A phenylalanine on one helix of the target, a tail assembly chaperone, lay at the middle of the binding site, where side chains from both helices of a 71-residue minibinder converged on its ring. All structures and changes in binding described here were computed, and none has been checked by experiment.

Target sequence: MVRTITVDGKEVTFRASAAIPRMYRMKFRRDIMQDMREIDQATRGRSIPPRLLEAFENMAFLMAKHADPKGVPDTVEAWLDGFETFSIYEIFPIIAELWAVNMETVADSKKKFAAANGK

Starting binder sequence: SYVEIIEIIIRIAEVFIQDLEEEIEELEEKLEETDDPEEQEELEEKIEKLRRIIEILESFKEYLEEVIEEQ

The predicted pose of the binder on its target:
């Protein structure tokens, strides 16, 4: 699943796939689902810790790197430094949708496989 | 579960919207206190940008709520 948006007059492409959770663990030494559960717990206190924003920045970076491995720098810091006006609030719906749709696509693929073999 | 992931995303969007609404309120107070036209223009542009982001987040939340209802 791929999405392209404009940031600072530049097109940025994001790509999600089944590889994202593994890339997240290898790059950041954290589990993406555990991070999301911690973020969900924080929503009860209506407090946004810096790590919440960082987690979405990290996901955005991985999806951008996944879409354009040669064009996106090797670190989140170098990638973010390339933007004058970066807002995680603007990017969040795109990254969240890509993540959610990727999970739906995996389930749909399993459903198609099961249906083909059940008949 | 897919539904649980969507519900987490909705709750995060709600917190983001609340945070941005609070920031707008603070900026509106600064706008009322300044007489500098250049600062007024900068504050108005920032407020407008934040309002557009809130509209995006609200529309996204509505979309996700519809997705859950269809599951």
């Amino acid at each position: 699943m791929v999405r392209t948006i404009t940031v600072d007059g530049k097109e940025v492409t994001f790509r999600a796939s089944a590889a994202i959770p593994r890339m997240y663990r290898m790059k950041f030494r954290r589990d993406i689902m555990q991070d999301m559960r911690e973020i969900d717990q924080a929503t009860r206190g209506r407090s946004i810790p810096p790590r919440l924003l960082e987690a979405f920045e990290n996901m955005a970076f991985l999806m951008a790197k996944h879409a354009d491995p040669k064009g996106v720098p090797d670190t989140v810091e170098a990638w973010l430094d390339g933007f004058e006006t970066f807002s995680i609030y603007e990017i969040f719906p795109i990254i969240a949708e890509l993540w959610a749709v990727n999970m739906e696509t995996v389930a749909d693929s399993k459903k198609k496989f099961a249906a083909a073999n059940g008949k | 579960s897919y539904v649980e992931i969507i519900e987490i995303i909705i709750r995060i969007a709600e917190v983001f919207i609340q945070d941005l609404e609070e920031e707008i309120e603070e900026l509106e107070e600064k706008l009322e206190e300044t007489d500098d036209p250049e600062e007024q223009e900068e504050l108005e542009e920032k407020i407008e940008k934040l309002r557009r982001i809130i509209e995006i987040l609200e529309s996204f939340k509505e979309y996700l709520e519809e997705v859950i209802e269809e599951q």

That phenylalanine was the target's F92. The binder's first helix reached it with I9, I12 and F16, and the second with L57 and F60. Each candidate was made from the current lead, initially the starting design, and compared with it.

The first candidate carried I5L, in the binder's first helix, where isoleucine rested against the target's M33, W99 and M103. The variant was predicted to bind about as well. Leucine kept those neighbors and added the target's M36, suggesting that this flexible, oily patch accepted either shape. The swap was not kept.

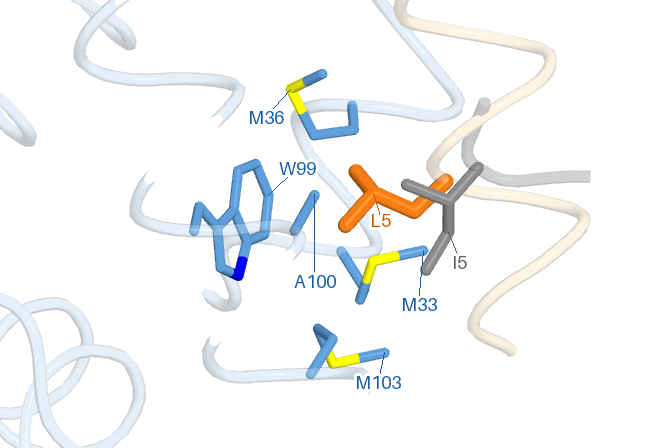
I5L with the target's M33, M36, W99 and M103, showing the old side chain in gray, the new one in orange and target residues in blue. Here and below, any dashes link polar atoms that lie close in one sampled model; the description keeps to bonds found in a majority of the models.

L20W replaced a leucine farther along that helix, which leaned on the target's Y89. Its predicted effect was to reduce binding. Tryptophan still met Y89, but the binder's D19 lost its hydrogen bond to that tyrosine, perhaps because the bulky ring shifted the local fit. Leucine stayed.

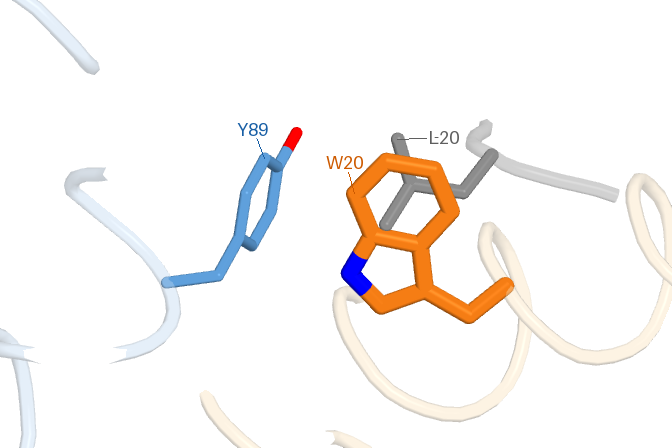
L20W beside the target's Y89.

Q71Y changed the binder's last residue, which had no lasting contact with the target. Afterward, the modeled binder held on about as tightly as the current lead. Tyrosine found no steady partner either, so its ring presumably had nothing to contribute, and it was set aside.

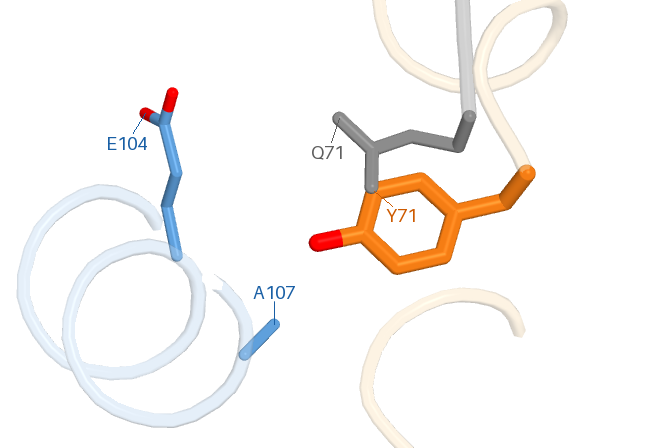
Q71Y with the target's E104 and A107.

L20Y returned to the binder leucine lying against the target's Y89. Binding was expected to fall. This candidate could not be placed reliably on the target, leaving its contacts unknown. Together with the tryptophan result, it suggested that position 20 suited a compact aliphatic side chain better than a large aromatic one. Leucine again remained.

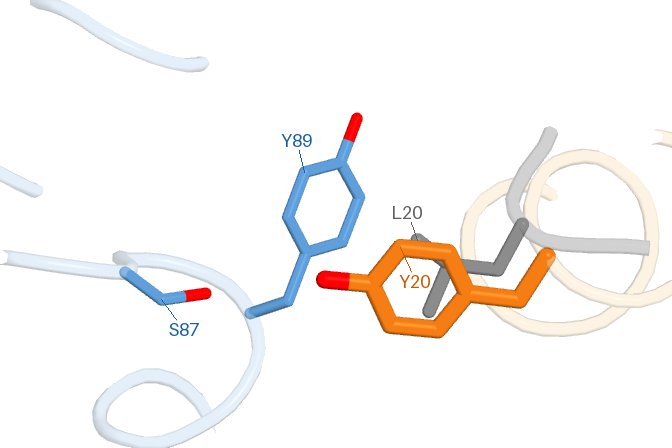
L20Y with the target's S87 and Y89.

Y2F removed the hydroxyl from a tyrosine near the binder's N-terminus that lay over the target's A100 and E104. Against the current lead, the computed hold was neither firmer nor looser. Phenylalanine touched the same residues, implying that the hydroxyl added little. The lead was unchanged.

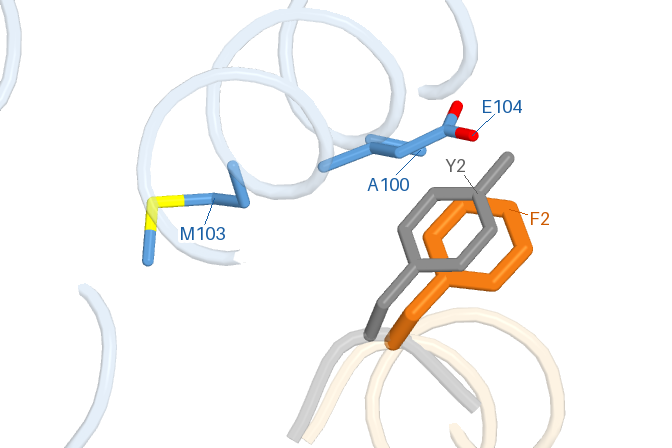
Y2F with the target's A100, M103 and E104.

E32A altered a glutamate late in the binder's first helix, out of regular contact with the target. The variant was predicted to bind much as before. Alanine was equally uninvolved, and the lost charge was probably too remote to matter. It was not adopted.

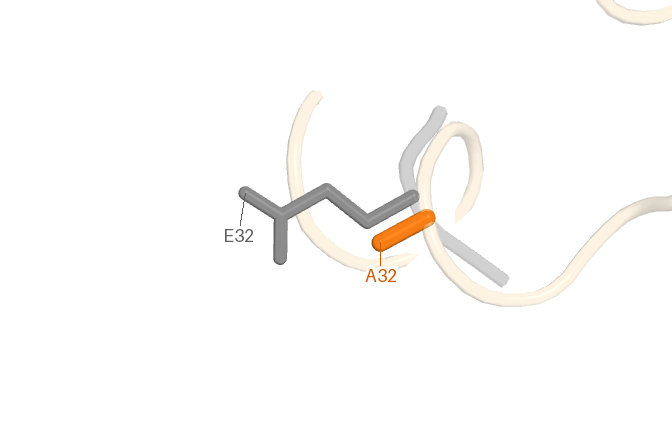
E32A, with no target residue near enough to be drawn.

The next candidate combined F16W, F60R and Y63H. The binder's F16 sat among the target's I48, L52, L53, Y89 and F92. In the second helix, F60 covered the target's F92, P93, A96 and E97, while Y63 only grazed E97. The predicted effect was a large loss of binding, and no dependable arrangement of the complex emerged. A larger ring may have crowded the hydrophobic cluster, or arginine's charge may have suited a mostly nonpolar surface poorly, but the swaps could not be judged separately. All were dropped.

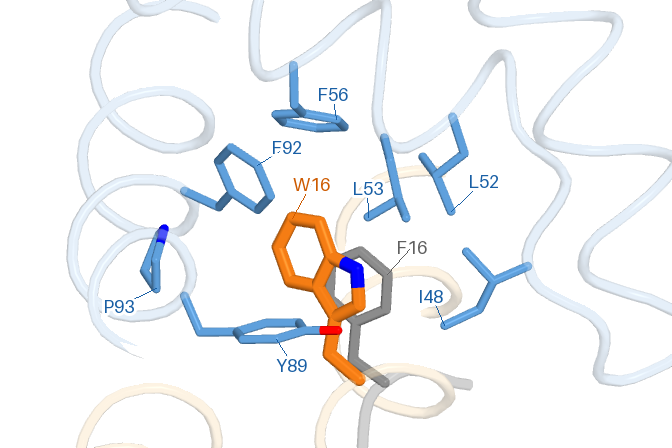
F16W among the target's I48, L52, L53, F56, Y89 and F92.

I5A, V15L and F16H came together in the first helix. The binder's I5 touched the target's M33, W99 and M103, V15 touched T43 and I48, and F16 occupied its hydrophobic cluster. The modeled binder now held on far more loosely than the current lead, and its position was uncertain. Alanine offers less nonpolar surface, leucine needs more room than valine, and histidine brings polar atoms into oily surroundings. Any of these might have contributed, and none was retained.

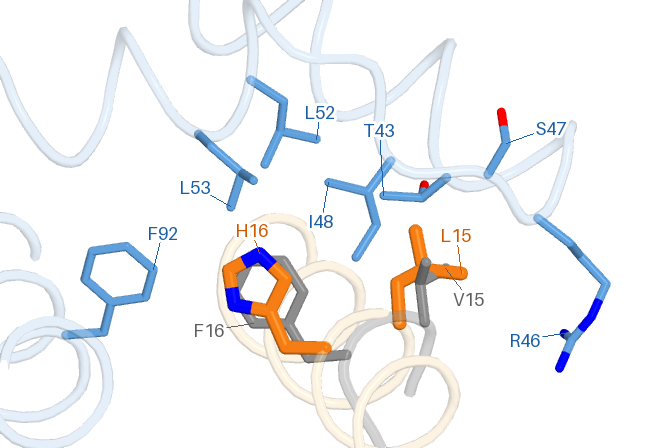
F16H and V15L with the target's T43, I48, L52, L53 and F92.

Another candidate joined I12V, D19L and K49R. The binder's I12 contacted the target's I39, F56 and F92, and D19 lay against I48 while hydrogen-bonding to Y89. In the second helix, K49 just reached the target's T85 and E90. Binding was expected to rise.

Valine traded the target's I39 for L52, and leucine only brushed I48 and Y89. Arginine formed a salt bridge with the target's E90 and a hydrogen bond to the backbone of T85. Elsewhere, the binder's R11 gained contact with R44 and V15 with L52, while F16 left I48. Arginine's long reach and branched, hydrogen-donating tip plausibly suited this acidic edge, though the first helix's resettling might have mattered as much. All three swaps entered the current lead.

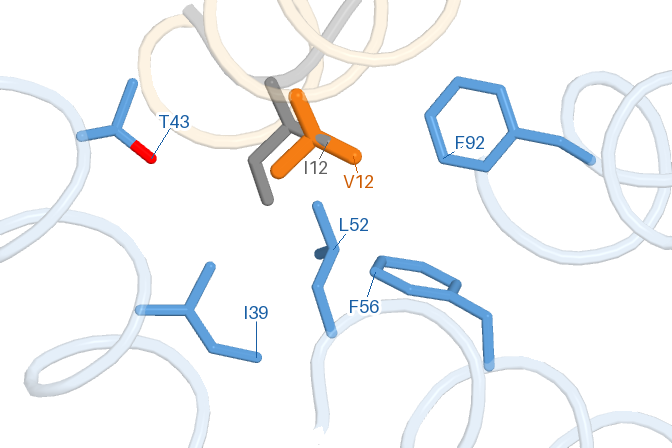
I12V with the target's I39, T43, L52, F56 and F92.

A13Y enlarged a first-helix alanine that sat directly against the target's F92. The computed hold was far looser than the current lead's. Tyrosine lay on the target's P93 and A96 instead, while the binder's I9 lost F92 and W99, and V12 lost F92. The binder's L20 did reach F86, and R49 bonded to the target's D8 and S87. The ring probably wedged the helix away from the center of the site, at a cost those peripheral gains could not repay. It was discarded.

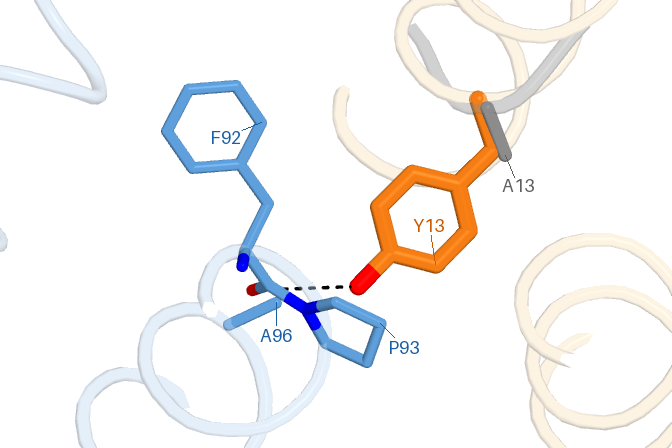
A13Y with the target's F92, P93 and A96.

F16W was next paired with I56P and L57M. The binder's F16 contacted the target's L52, L53, Y89 and F92, while in the second helix I56 skimmed P93 and L57 rested on F92 and P93. The variant was predicted to bind far worse, with no trustworthy placement on the target. Proline lacks the backbone hydrogen a helix needs and may have distorted this one, and tryptophan may have been too large. No swap was isolated, and the lead stood.

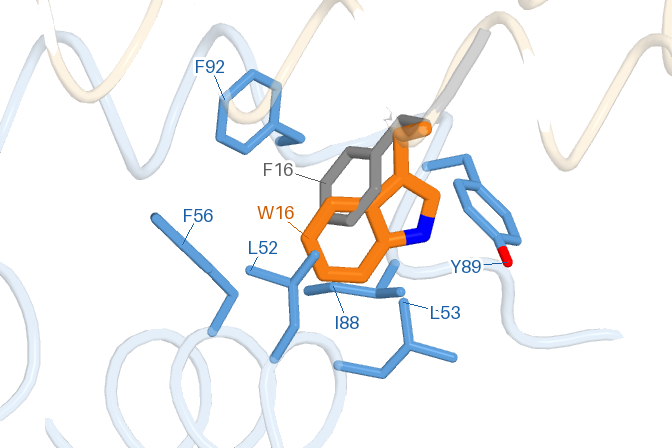
F16W, overlaid on the earlier design's pose, with the target's L52, L53, F56, Y89 and F92.

A13T revisited the binder alanine facing the target's F92. Its predicted effect was to improve binding. Threonine touched F92 only lightly. The binder's L20 and E23 met the target's F86 and R49 formed a salt bridge with D8, while I53 lost E90. Some of these gains had also accompanied tyrosine, so the likely difference was that the smaller threonine allowed them without displacing its neighbors from F92. A13T joined the current lead.

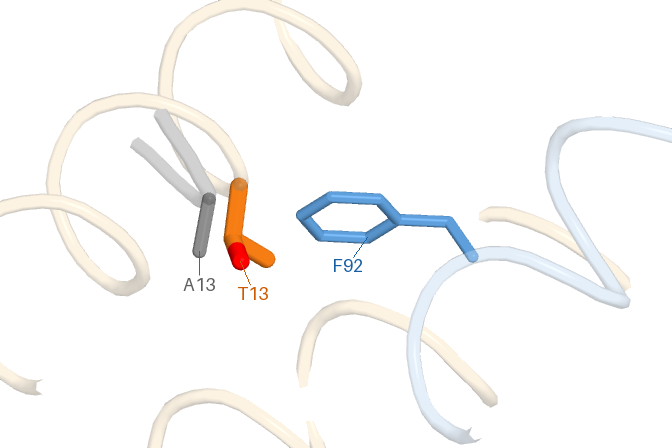
A13T beside the target's F92.

R11Q replaced a first-helix arginine that formed a salt bridge with the target's D40 and lay along T43 and R44, close to the latter's positive charge. The modeled binder held on about as tightly as the current lead. Glutamine made only glancing contact with these residues, and the binder's I53 regained E90. Losing an attraction and a repulsion together may have roughly canceled out. Arginine was kept.

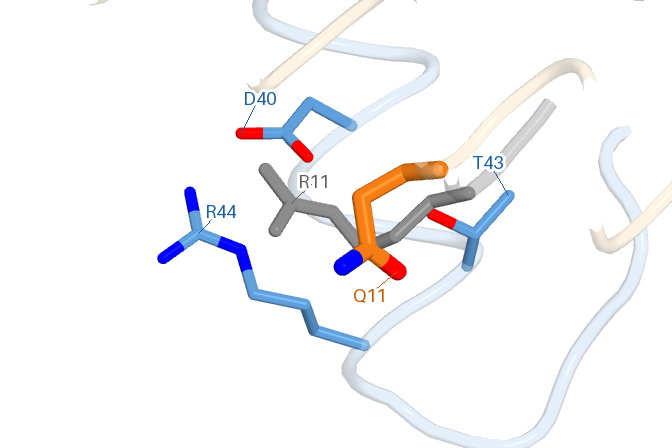
R11Q with the target's D40, T43 and R44.

Y63F trimmed the hydroxyl from the second-helix tyrosine that grazed the target's E97. Binding was expected to hold. Phenylalanine was just as marginal, and a new contact between the binder's F16 and the target's F56 brought no evident benefit. The hydroxyl seemed to matter little at this rim, and the swap was passed over.

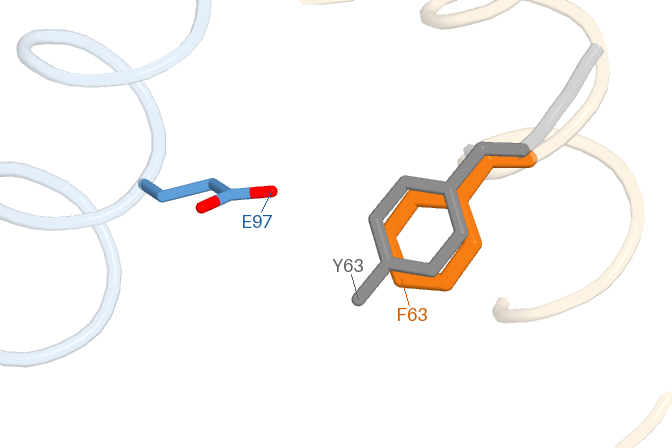
Y63F beside the target's E97.

L50V shortened a second-helix leucine resting on F86, in a loop of the target. Compared with the current lead, the computed hold was firmer. Valine still met F86, while the binder's R11 gained a hydrogen bond to T43 and I53 recovered contact with E90. The shorter side chain may have let the binder seat more closely, although the contacts did not establish this. L50V was carried forward.

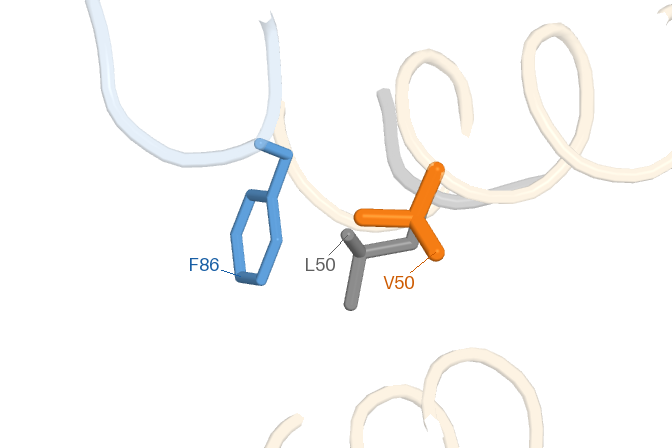
L50V against the target's F86.

I9L, R11L and R49Q formed the next candidate. The binder's I9 touched the target's F92 and A96, R11 bonded to D40 and T43 beside R44, and R49 bonded to D8 and S87. The variant was predicted to bind worse. L9 kept only A96, and L11 scarcely reached D40 and T43. Q49 retained the S87 hydrogen bond and touched F86, while the binder's F60 lost E97. Removing the salt bridges along with a contact to F92 could explain the decline, but the shares were unknown. The current lead was retained.

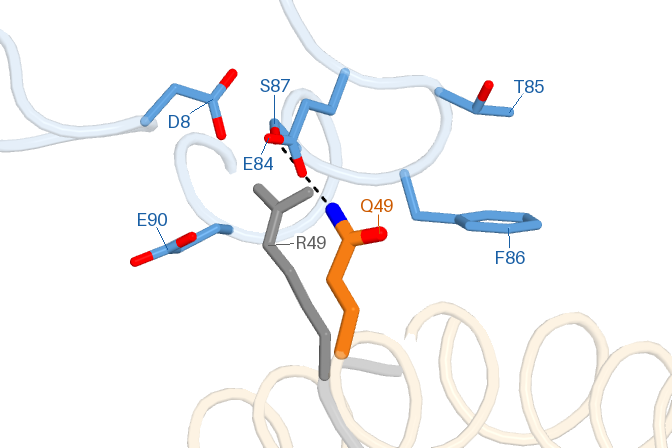
R49Q with the target's D8, E84, T85, F86, S87 and E90.

I8F changed a first-helix isoleucine that leaned on the target's D40. Its predicted effect was to strengthen binding. Phenylalanine kept that contact and extended to the target's M36 and I39, probably covering nonpolar surface that isoleucine had been too short to reach. The swap was adopted.

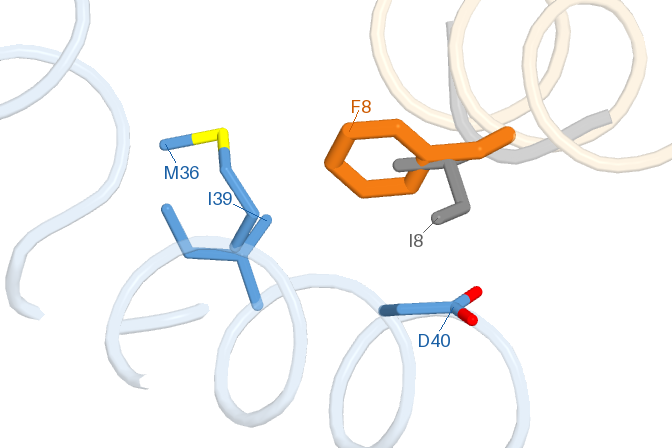
I8F with the target's M36, I39 and D40.

This design was the best overall and was predicted to bind far better than the start, with a confidently modeled interface. It carried I8F, I12V, A13T, D19L, K49R and L50V.

Final binder sequence: SYVEIIEFIIRVTEVFIQLLEEEIEELEEKLEETDDPEEQEELEEKIERVRRIIEILESFKEYLEEVIEEQ

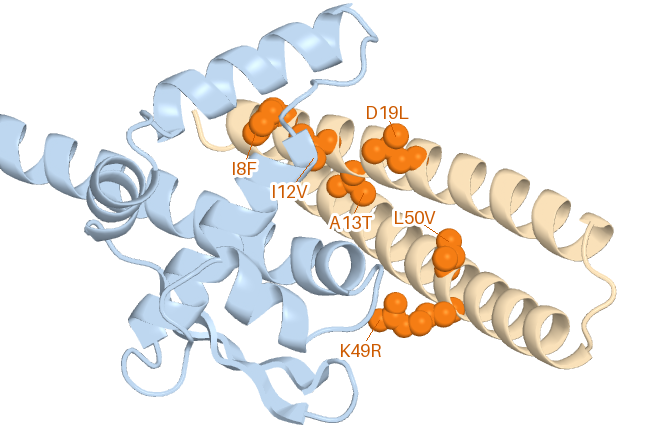
The final complex, with the target in pale blue, the binder in pale orange and side chains that differ from the start as orange spheres.

The predictions favored a hydrophobic core around the target's F92, supplied by the binder's V12, F16 and F60, with I9 and L57 on the neighboring A96 and P93. Every candidate that replaced F16 was expected to bind far worse, though each carried other swaps too. Size had to match the location: an aromatic ring at binder position 8 over the target's M36 and I39, a small threonine at 13 beside F92, and compact leucine at 20 and valine at 50 against F86.

At the polar edge, the favored design placed R49 among the target's D8, E84, T85 and S87, although that arginine was never tested alone. Glutamine served about as well as arginine at binder position 11, and the swaps at 2, 32, 63 and 71, like leucine at 5, made little predicted difference. The models argued against large aromatics at positions 13 and 20 and, less conclusively, against proline in the second helix or polar replacements for the core phenylalanines.